# A nanobody against an RRM domain-containing protein

The target is an RRM domain-containing protein from Burkholderiaceae, and the sequence used may be just one domain of it.

Target sequence: MKVLVRGLRPGVDAATLRKALKPYAEVRAVELVREGDPNRPWAWVDIAAGALAVWKLVHRLDGRYIAGCHLRWYVPAYRGRTTAPAAA

The binder is a nanobody (VHH), starting from this sequence: QVQLVESGGGLVQPGGSLRLSCVDSRSISGGYVMNWYRQAPGKERELVAALLTPRNTLYADSVKGRFTISRDNAKNTVYLQMRDLKPEDTAVYYCNLFDVYDFTDSPWGQGTQVTVSS

This is the structural model for those sequences.
Amino acid sequence: MKVLVRGLRPGVDAATLRKALKPYAEVRAVELVREGDPNRPWAWVDIAAGALAVWKLVHRLDGRYIAGCHLRWYVPAYRGRTTAPAAA
Amino acid sequence: QVQLVESGGGLVQPGGSLRLSCVDSRSISGGYVMNWYRQAPGKERELVAALLTPRNTLYADSVKGRFTISRDNAKNTVYLQMRDLKPEDTAVYYCNLFDVYDFTDSPWGQGTQVTVSS
């Protein structure tokens, strides 16, 4: 499942972010995005987990310091949701 | 403020095609995620397609290979090309823009109705 991570410092690369996330989830891929403002990069992270697990994870991690960055999380599939998705 | 207007819906037969349009009033230079959602009666709104970057797209499993999301930057328009339409695709379709830097979604528009029936 694809999730967006914002709050990366310019010096953080995909490998660094992947390593920092490894304790929390199985990460299939990281795509860093530097378009727009290159001083405020963000990333797409592909997490190898179902909808409920990803919802719980981002709720737990939002606003935490990871890889020396204060990260915010967005999941397009959950736009407008206030309740957890059903277990798959 | 972002104003998104959906259009291009209609009544089609199974196997038919439609192209939905979503006009964005802002010039986009990056830092946005473009999404299409749909909502059928009695169901929750669900993500159909997302333009994650100019080179990276995401589709719901139910529409993979049949729907294509794209953007025309000169017209500030996001498209959803729908092919091989099925009765299960019947819904109101909404576009949405997420501003990565402000961390905000655009308001929901009125949407555009797509009806697939024989």
């Amino acid at each position: 499942m694809k999730v967006l991570v914002r709050g990366l410092r310019p010096g953080v690369d995909a490998a660094t972010l992947r390593k920092a996330l490894k304790p929390y989830a199985e990460v299939r891929a990281v795509e860093l995005v530097r378009e727009g403002d290159p001083n405020r990069p963000w990333a797409w992270v592909d997490i190898a987990a179902g909808a409920l697990a990803v919802w719980k994870l981002v709720h737990r991690l939002d606003g935490r310091y990871i890889a020396g960055c204060h990260l915010r999380w967005y999941v397009p599939a959950y736009r407008g949701r206030t309740t957890a998705p059903a277990a798959a | 403020q972002v104003q998104l207007v959906e259009s291009g819906g209609g009544l089609v037969q199974p196997g038919g095609s439609l192209r939905l349009s979503c006009v964005d009033s802002r010039s986009i230079s990056g830092g946005y995620v473009m999404n299409w959602y749909r909502q059928a009666p009695g169901k929750e709104r669900e993500l159909v397609a997302a333009l994650l970057t100019p080179r990276n797209t995401l589709y719901a499993d139910s529409v993979k290979g049949r729907f294509t999301i794209s953007r025309d930057n000169a017209k500030n328009t996001v498209y959803l090309q729908m092919r091989d339409l099925k009765p299960e695709d019947t819904a109101v379709y909404y576009c949405n823009l997420f501003d990565v830097y402000d961390f905000t979604d655009s308001p929901w528009g009125q949407g555009t109705q797509v009806t697939v029936s024989s």

The site lies largely on target strands, which supply Lys2, Leu4, Arg6, Glu31, Trp42, Trp44 and Tyr74, among others. One bordering loop carries Glu35 to Arg40, and another carries Pro76 to Arg81. Numbering runs sequentially along each chain and follows no antibody scheme.

All structures here are predicted, and all effects on binding are computed rather than measured. Each mutant is built on the baseline, the best design so far, and compared with it. Replacements are always in the binder.

## The CDR1 and CDR2 edges

G30Q replaces a CDR1 glycine that only grazes target Gly36. In this variant, predicted recognition of the target is intact, and the baseline stays. Gln30 reaches target Glu35 and Gly36, but this extra contact apparently adds little.

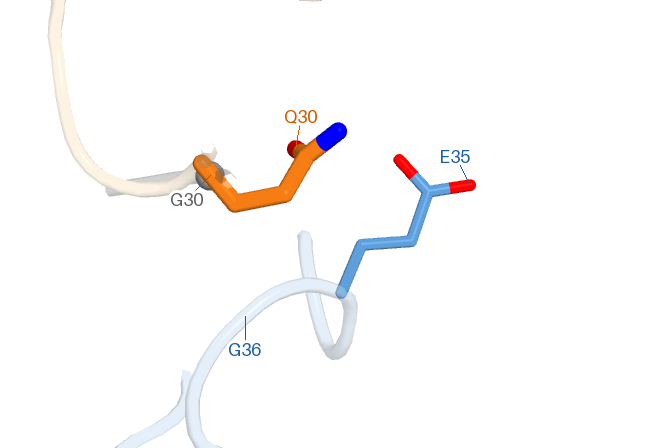
G30Q beside target Glu35 and Gly36, with the old side chain gray, the new one orange and target residues blue. The close-ups each come from a single predicted structure, whose polar contacts are dashed; some don't hold up in repeat predictions, and the text doesn't count them.

S29G changes a CDR1 serine that brushes target Gly36, and L58D a CDR2 leucine resting on target Lys2. Their computed effect on binding is neutral, so neither is kept. Gly29 has no lasting contact, Asp58 still lies against Lys2, and binder Arg55 gains a salt bridge to target Glu31. These edge positions seem tolerant.

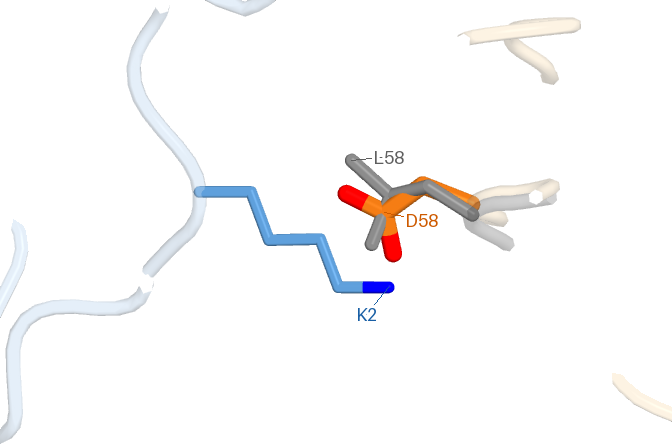
L58D with target Lys2.

## CDR3 and its neighbors on the strands

L58W, F98Y and F103L come together. Leu58 touches target Lys2; in CDR3, Phe98 covers target Leu4 and Tyr74, while Phe103 meets target Arg6, Arg72, Trp73 and Tyr74. Modelling suggests poorer binding. Trp58 and Tyr98 keep the old partners, but Leu103 holds only Arg6. The lost ring is a plausible cause, though it is not tested alone.

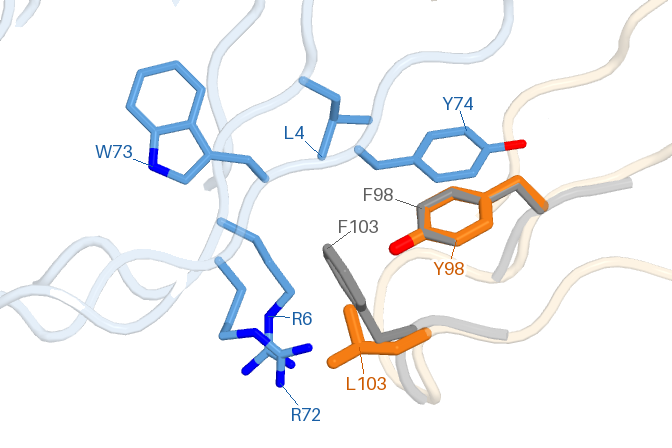
F103L and F98Y with target Leu4, Arg6, Arg72, Trp73 and Tyr74.

D105Y and P107W alter the end of CDR3. Asp105 lies against target Tyr74 and Arg79, hydrogen-bonding to the first and forming a salt bridge with the second; Pro107 skims Arg79. Predicted recognition is poorer. Neither new ring finds a steady partner, and binder Val100 leaves target Leu4 and Arg6, so the added bulk may disturb the loop's fit.

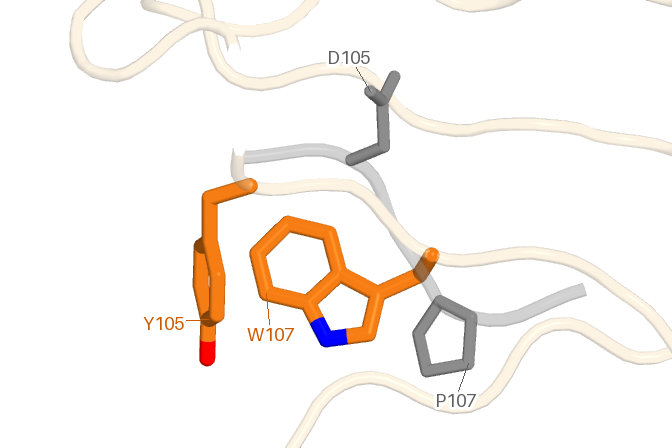
D105Y and P107W, with the old binder laid onto the new pose and no target residue near enough to draw.

N56Q lengthens a CDR2 side chain that hydrogen-bonds to target Glu31, and D105R reverses the charge facing target Tyr74 and Arg79. The predicted effect on binding is detrimental. Gln56 keeps the hydrogen bond, while Arg105 makes no stable contact. Repulsion from Arg79 may contribute, although the two replacements cannot be separated.

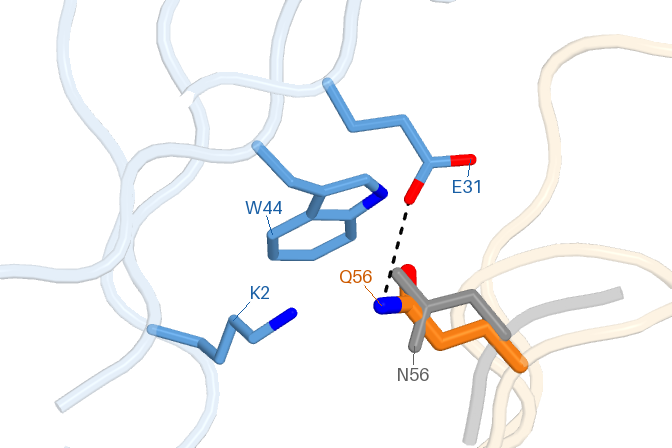
N56Q with target Lys2, Glu31 and Trp44.

F98N removes the ring on target Leu4 and Tyr74. Its companion, Y101H, replaces a tyrosine that rests on target Asp37, Arg40 and Trp42 and hydrogen-bonds to Arg6 and the backbone of Glu35 and Asp37. The model suggests weaker binding. Asn98 retains only Tyr74, His101 only Arg40, and binder Phe103 loses target Trp73. The cost may lie in this general loosening of CDR3.

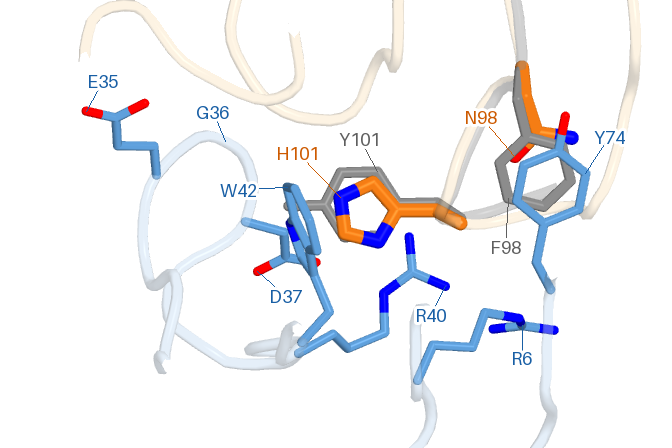
Y101H and F98N with target Arg6, Glu35, Gly36, Asp37, Arg40, Trp42 and Tyr74.

D105G, alone, removes the side chain bonded to target Tyr74 and Arg79. Predicted recognition is intact, and the baseline is unchanged. Gly105 hardly reaches Arg79, which gains a hydrogen bond from binder Asn96. The aspartate's salt bridge thus seems dispensable, perhaps because it barely repays the cost of taking charged groups out of water.

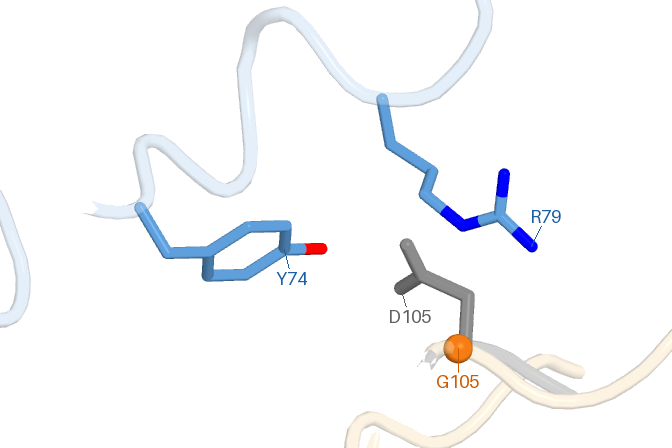
D105G with target Tyr74 and Arg79.

L52I changes a CDR2 leucine on target Lys2 and Trp44, while Y101E puts an acid in place of the ring on target Asp37, Arg40 and Trp42. The computed effect is detrimental. Ile52 shifts to target Val33, Trp42 and Trp44, and binder Asn56 loses its hydrogen bond to target Glu31. Glu101 forms a salt bridge with Arg40, which apparently cannot offset the other changes.

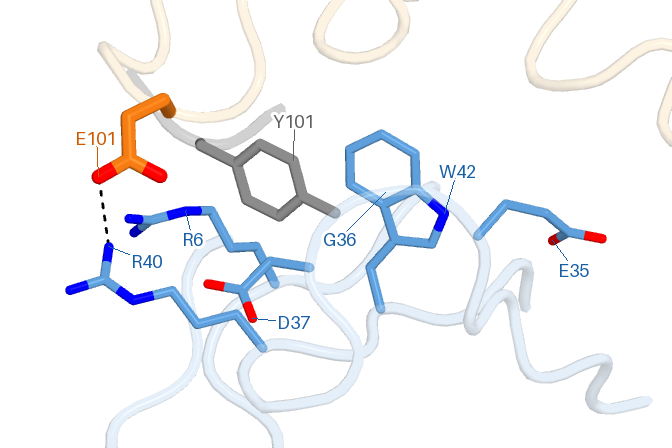
Y101E with target Arg6, Glu35, Gly36, Asp37, Arg40 and Trp42.

L58E replaces the leucine on target Lys2, and F98V shrinks the side chain on target Leu4 and Tyr74. Modelling suggests better binding, and this mutant becomes the baseline. Glu58 hydrogen-bonds to the backbone of Lys2, and binder Thr57 bonds to Lys2 through its own backbone. Val98 keeps Tyr74, while binder Val33 takes up Leu4. Glutamate's greater reach than aspartate, or the room left by valine, may let the binder settle differently; neither replacement can claim the gain alone.

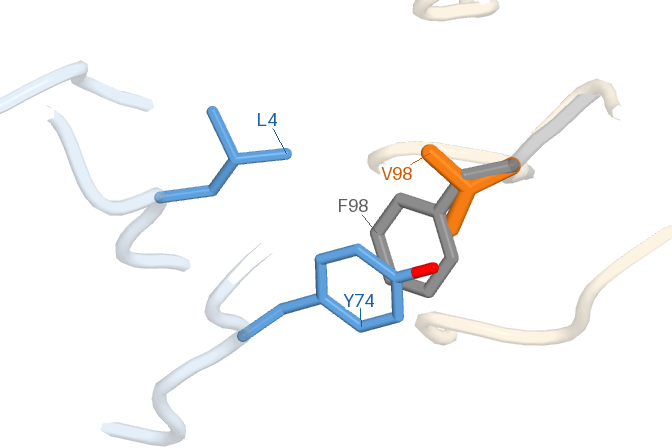
F98V with target Leu4 and Tyr74.

## The CDR3 tip and the flanking target loops

V98F, F103L and D105G are combined. In the baseline, Val98 touches target Tyr74, Phe103 spans target Leu4 to Arg6 and Arg72 to Tyr74, and Asp105 bonds to Tyr74 and Arg79. Predicted recognition is much poorer. Phe98 meets only Tyr74, Leu103 keeps just Arg6 and Arg72, and Gly105 scarcely touches Arg79. Since D105G was tolerated earlier, suspicion falls more on positions 98 and 103.

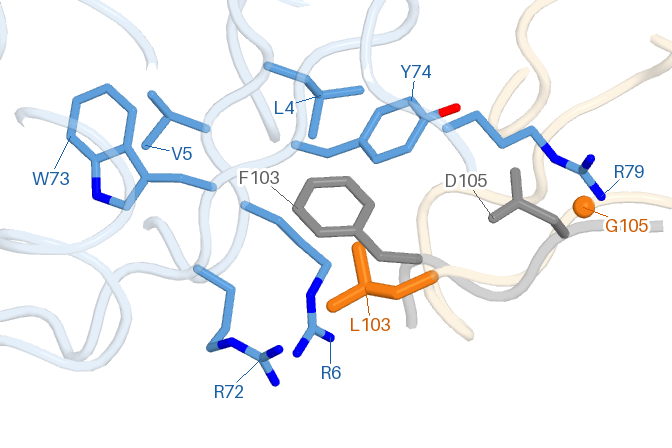
F103L and D105G with target Leu4, Val5, Arg6, Arg72, Trp73, Tyr74 and Arg79.

Next, F103L joins N56I and V100I. Besides the broad contact of Phe103, these change Asn56, now hydrogen-bonded to target Lys2 and lying on Trp44, and Val100, on target Trp42. The predicted effect is strongly detrimental. Ile56 touches Lys2 without the hydrogen bond, Ile100 adds target Leu4, and Leu103 loses target Leu4, Val5 and Trp73. Leucine probably cannot bridge the strands as a flat ring does, though the other replacements may share the blame.

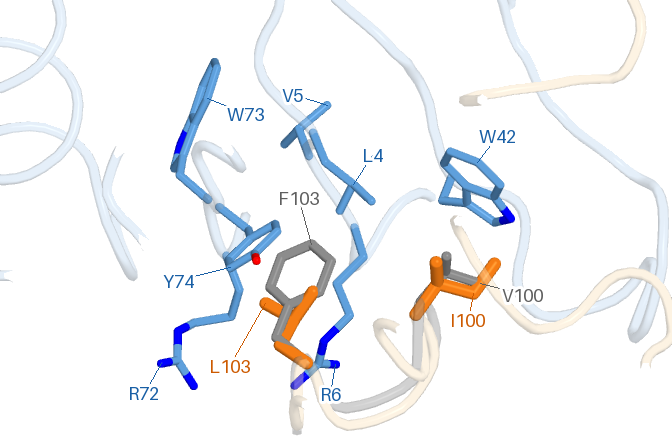
F103L and V100I with target Leu4, Val5, Arg6, Trp42, Arg72, Trp73 and Tyr74.

V33I, Y101V and D105G change, respectively, a CDR1 valine on target Leu4 and Trp42, the tyrosine on target Asp37 and Arg40, and the aspartate on target Tyr74 and Arg79. The model suggests far weaker binding. Ile33 keeps its partners, Val101 makes only a backbone hydrogen bond to target Arg6, and Gly105 barely reaches Arg79. Binder Phe103 also loses target Arg72. Trimming two CDR3 side chains at once may leave the loop poorly supported.

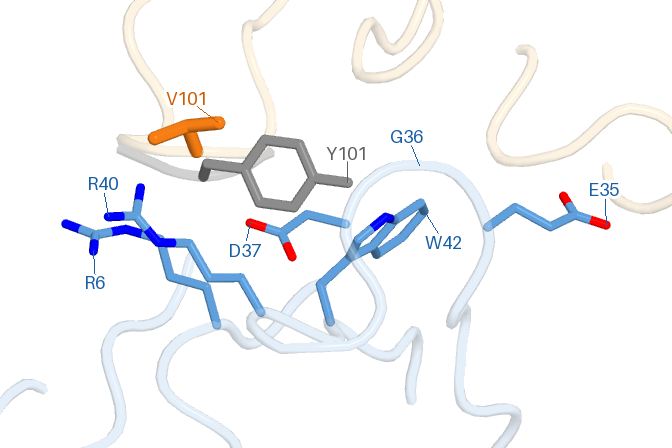
Y101V with target Arg6, Glu35, Gly36, Asp37, Arg40 and Trp42.

D105L exchanges the aspartate bonded to target Tyr74 and Arg79 for a nonpolar side chain of similar shape. Predicted recognition is better, and Leu105 enters the baseline. It lies against both residues without either polar bond. Here the credit is unambiguous, and the likely reason is that a tyrosine ring and an arginine's aliphatic stem offer a good hydrophobic surface. Glycine is too small to cover it, and tyrosine and arginine did not settle there.

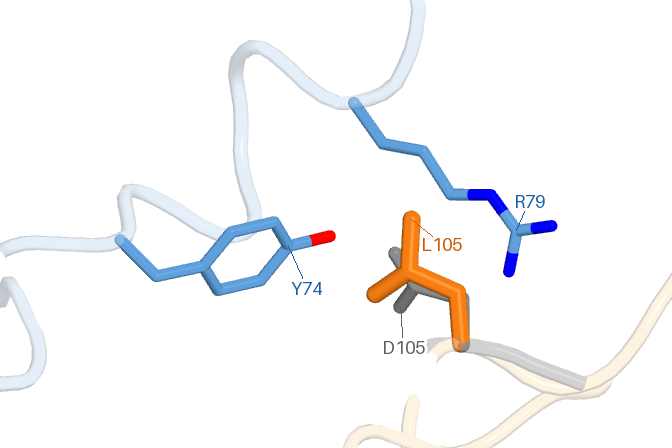
D105L with target Tyr74 and Arg79.

L52S shortens the leucine on target Lys2 and Trp44, and Y101F removes the hydroxyl from a tyrosine hydrogen-bonded to the backbone of target Glu35 and Asp37. The computed effect is detrimental. Phe101 still rests on target Asp37 and Arg40 but loses those bonds. Ser52 hydrogen-bonds to Trp44 and leaves Lys2, and binder Glu58 loses its bond to the Lys2 backbone. A weakened CDR2 hold could explain the result.

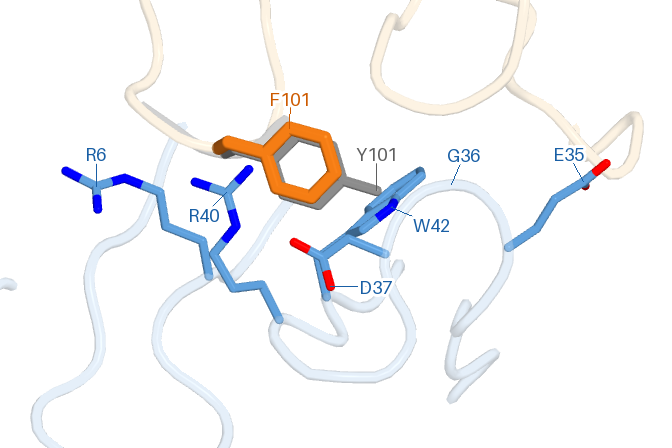
Y101F with target Arg6, Glu35, Gly36, Asp37, Arg40 and Trp42.

G30Q and M34Y change CDR1 residues with no steady target contact, and N96D charges a CDR3 side chain hydrogen-bonded to target Arg79. Modelling suggests better binding, and all three join the baseline. Gln30 lies on target Glu35 and Gly36 and hydrogen-bonds to the Gly36 backbone, while Tyr34 stays off the target. Asp96 forms a salt bridge with Arg79. That pairing is a plausible source of the gain, since G30Q alone was neutral earlier, but it is not isolated.

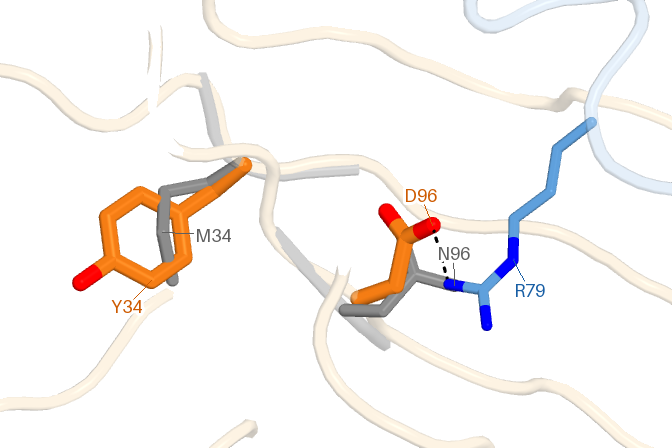
N96D and M34Y with target Arg79.

Y101R replaces the tyrosine that rests on target Asp37 and Arg40 and bonds to that loop's backbone. Predicted recognition is intact, and the baseline keeps tyrosine. Arg101 merely grazes target Arg6, so the contacts do not explain this tolerance. It warns against blaming position 101 alone for the earlier losses.

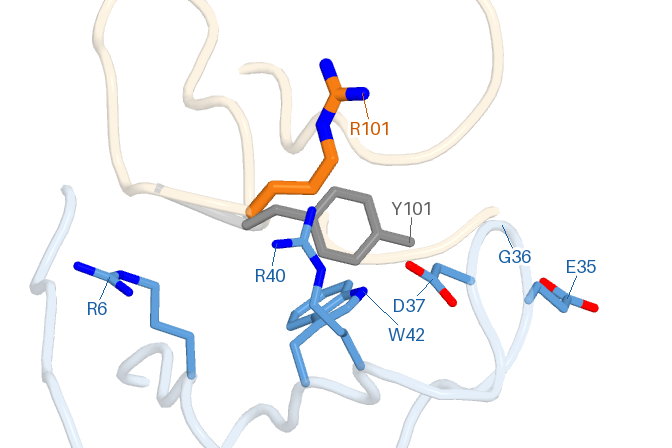
Y101R with target Arg6, Glu35, Gly36, Asp37, Arg40 and Trp42.

## The whole interface

The best design carries G30Q, M34Y, L58E, N96D, F98V and D105L. It is predicted to bind far better than the start, and its interface is modelled with confidence.

Final sequence: QVQLVESGGGLVQPGGSLRLSCVDSRSISQGYVYNWYRQAPGKERELVAALLTPRNTEYADSVKGRFTISRDNAKNTVYLQMRDLKPEDTAVYYCDLVDVYDFTLSPWGQGTQVTVSS

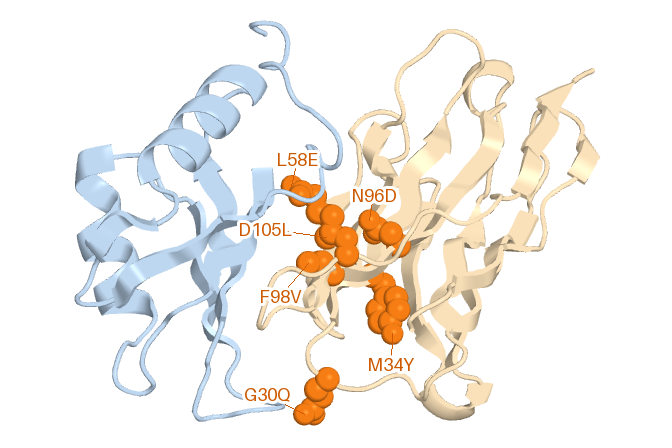
The final complex, with the target pale blue, the binder pale orange and side chains that differ from the start as orange spheres.

On the target's strands, the predictions favor hydrophobic cover: Phe103 reaching from Leu4 across to Tyr74, valines at 33, 98 and 100, and Leu52 on Trp44. Near target Lys2, they favor the polar partners Asn56, Thr57 and Glu58. Most of these preferences rest on combined replacements or on contacts alone.

Around target Arg79, they favor a medium-sized nonpolar side chain at binder position 105, the clearest single lesson, with an acid nearby at 96. The framework also takes part, with Tyr37, Leu47 and Trp108 against the target's Pro76 to Arg79 stretch and Glu44 paired with Arg81. Binder Gln30 and Tyr101 reach the target loop around Gly36, though neither is shown to be essential.

The predictions argue against leucine at 103, tyrosine or arginine at 105, and replacing Leu52, each seen only in combinations that fared worse. They also caution against trusting a salt bridge or hydrogen bond simply because it is present.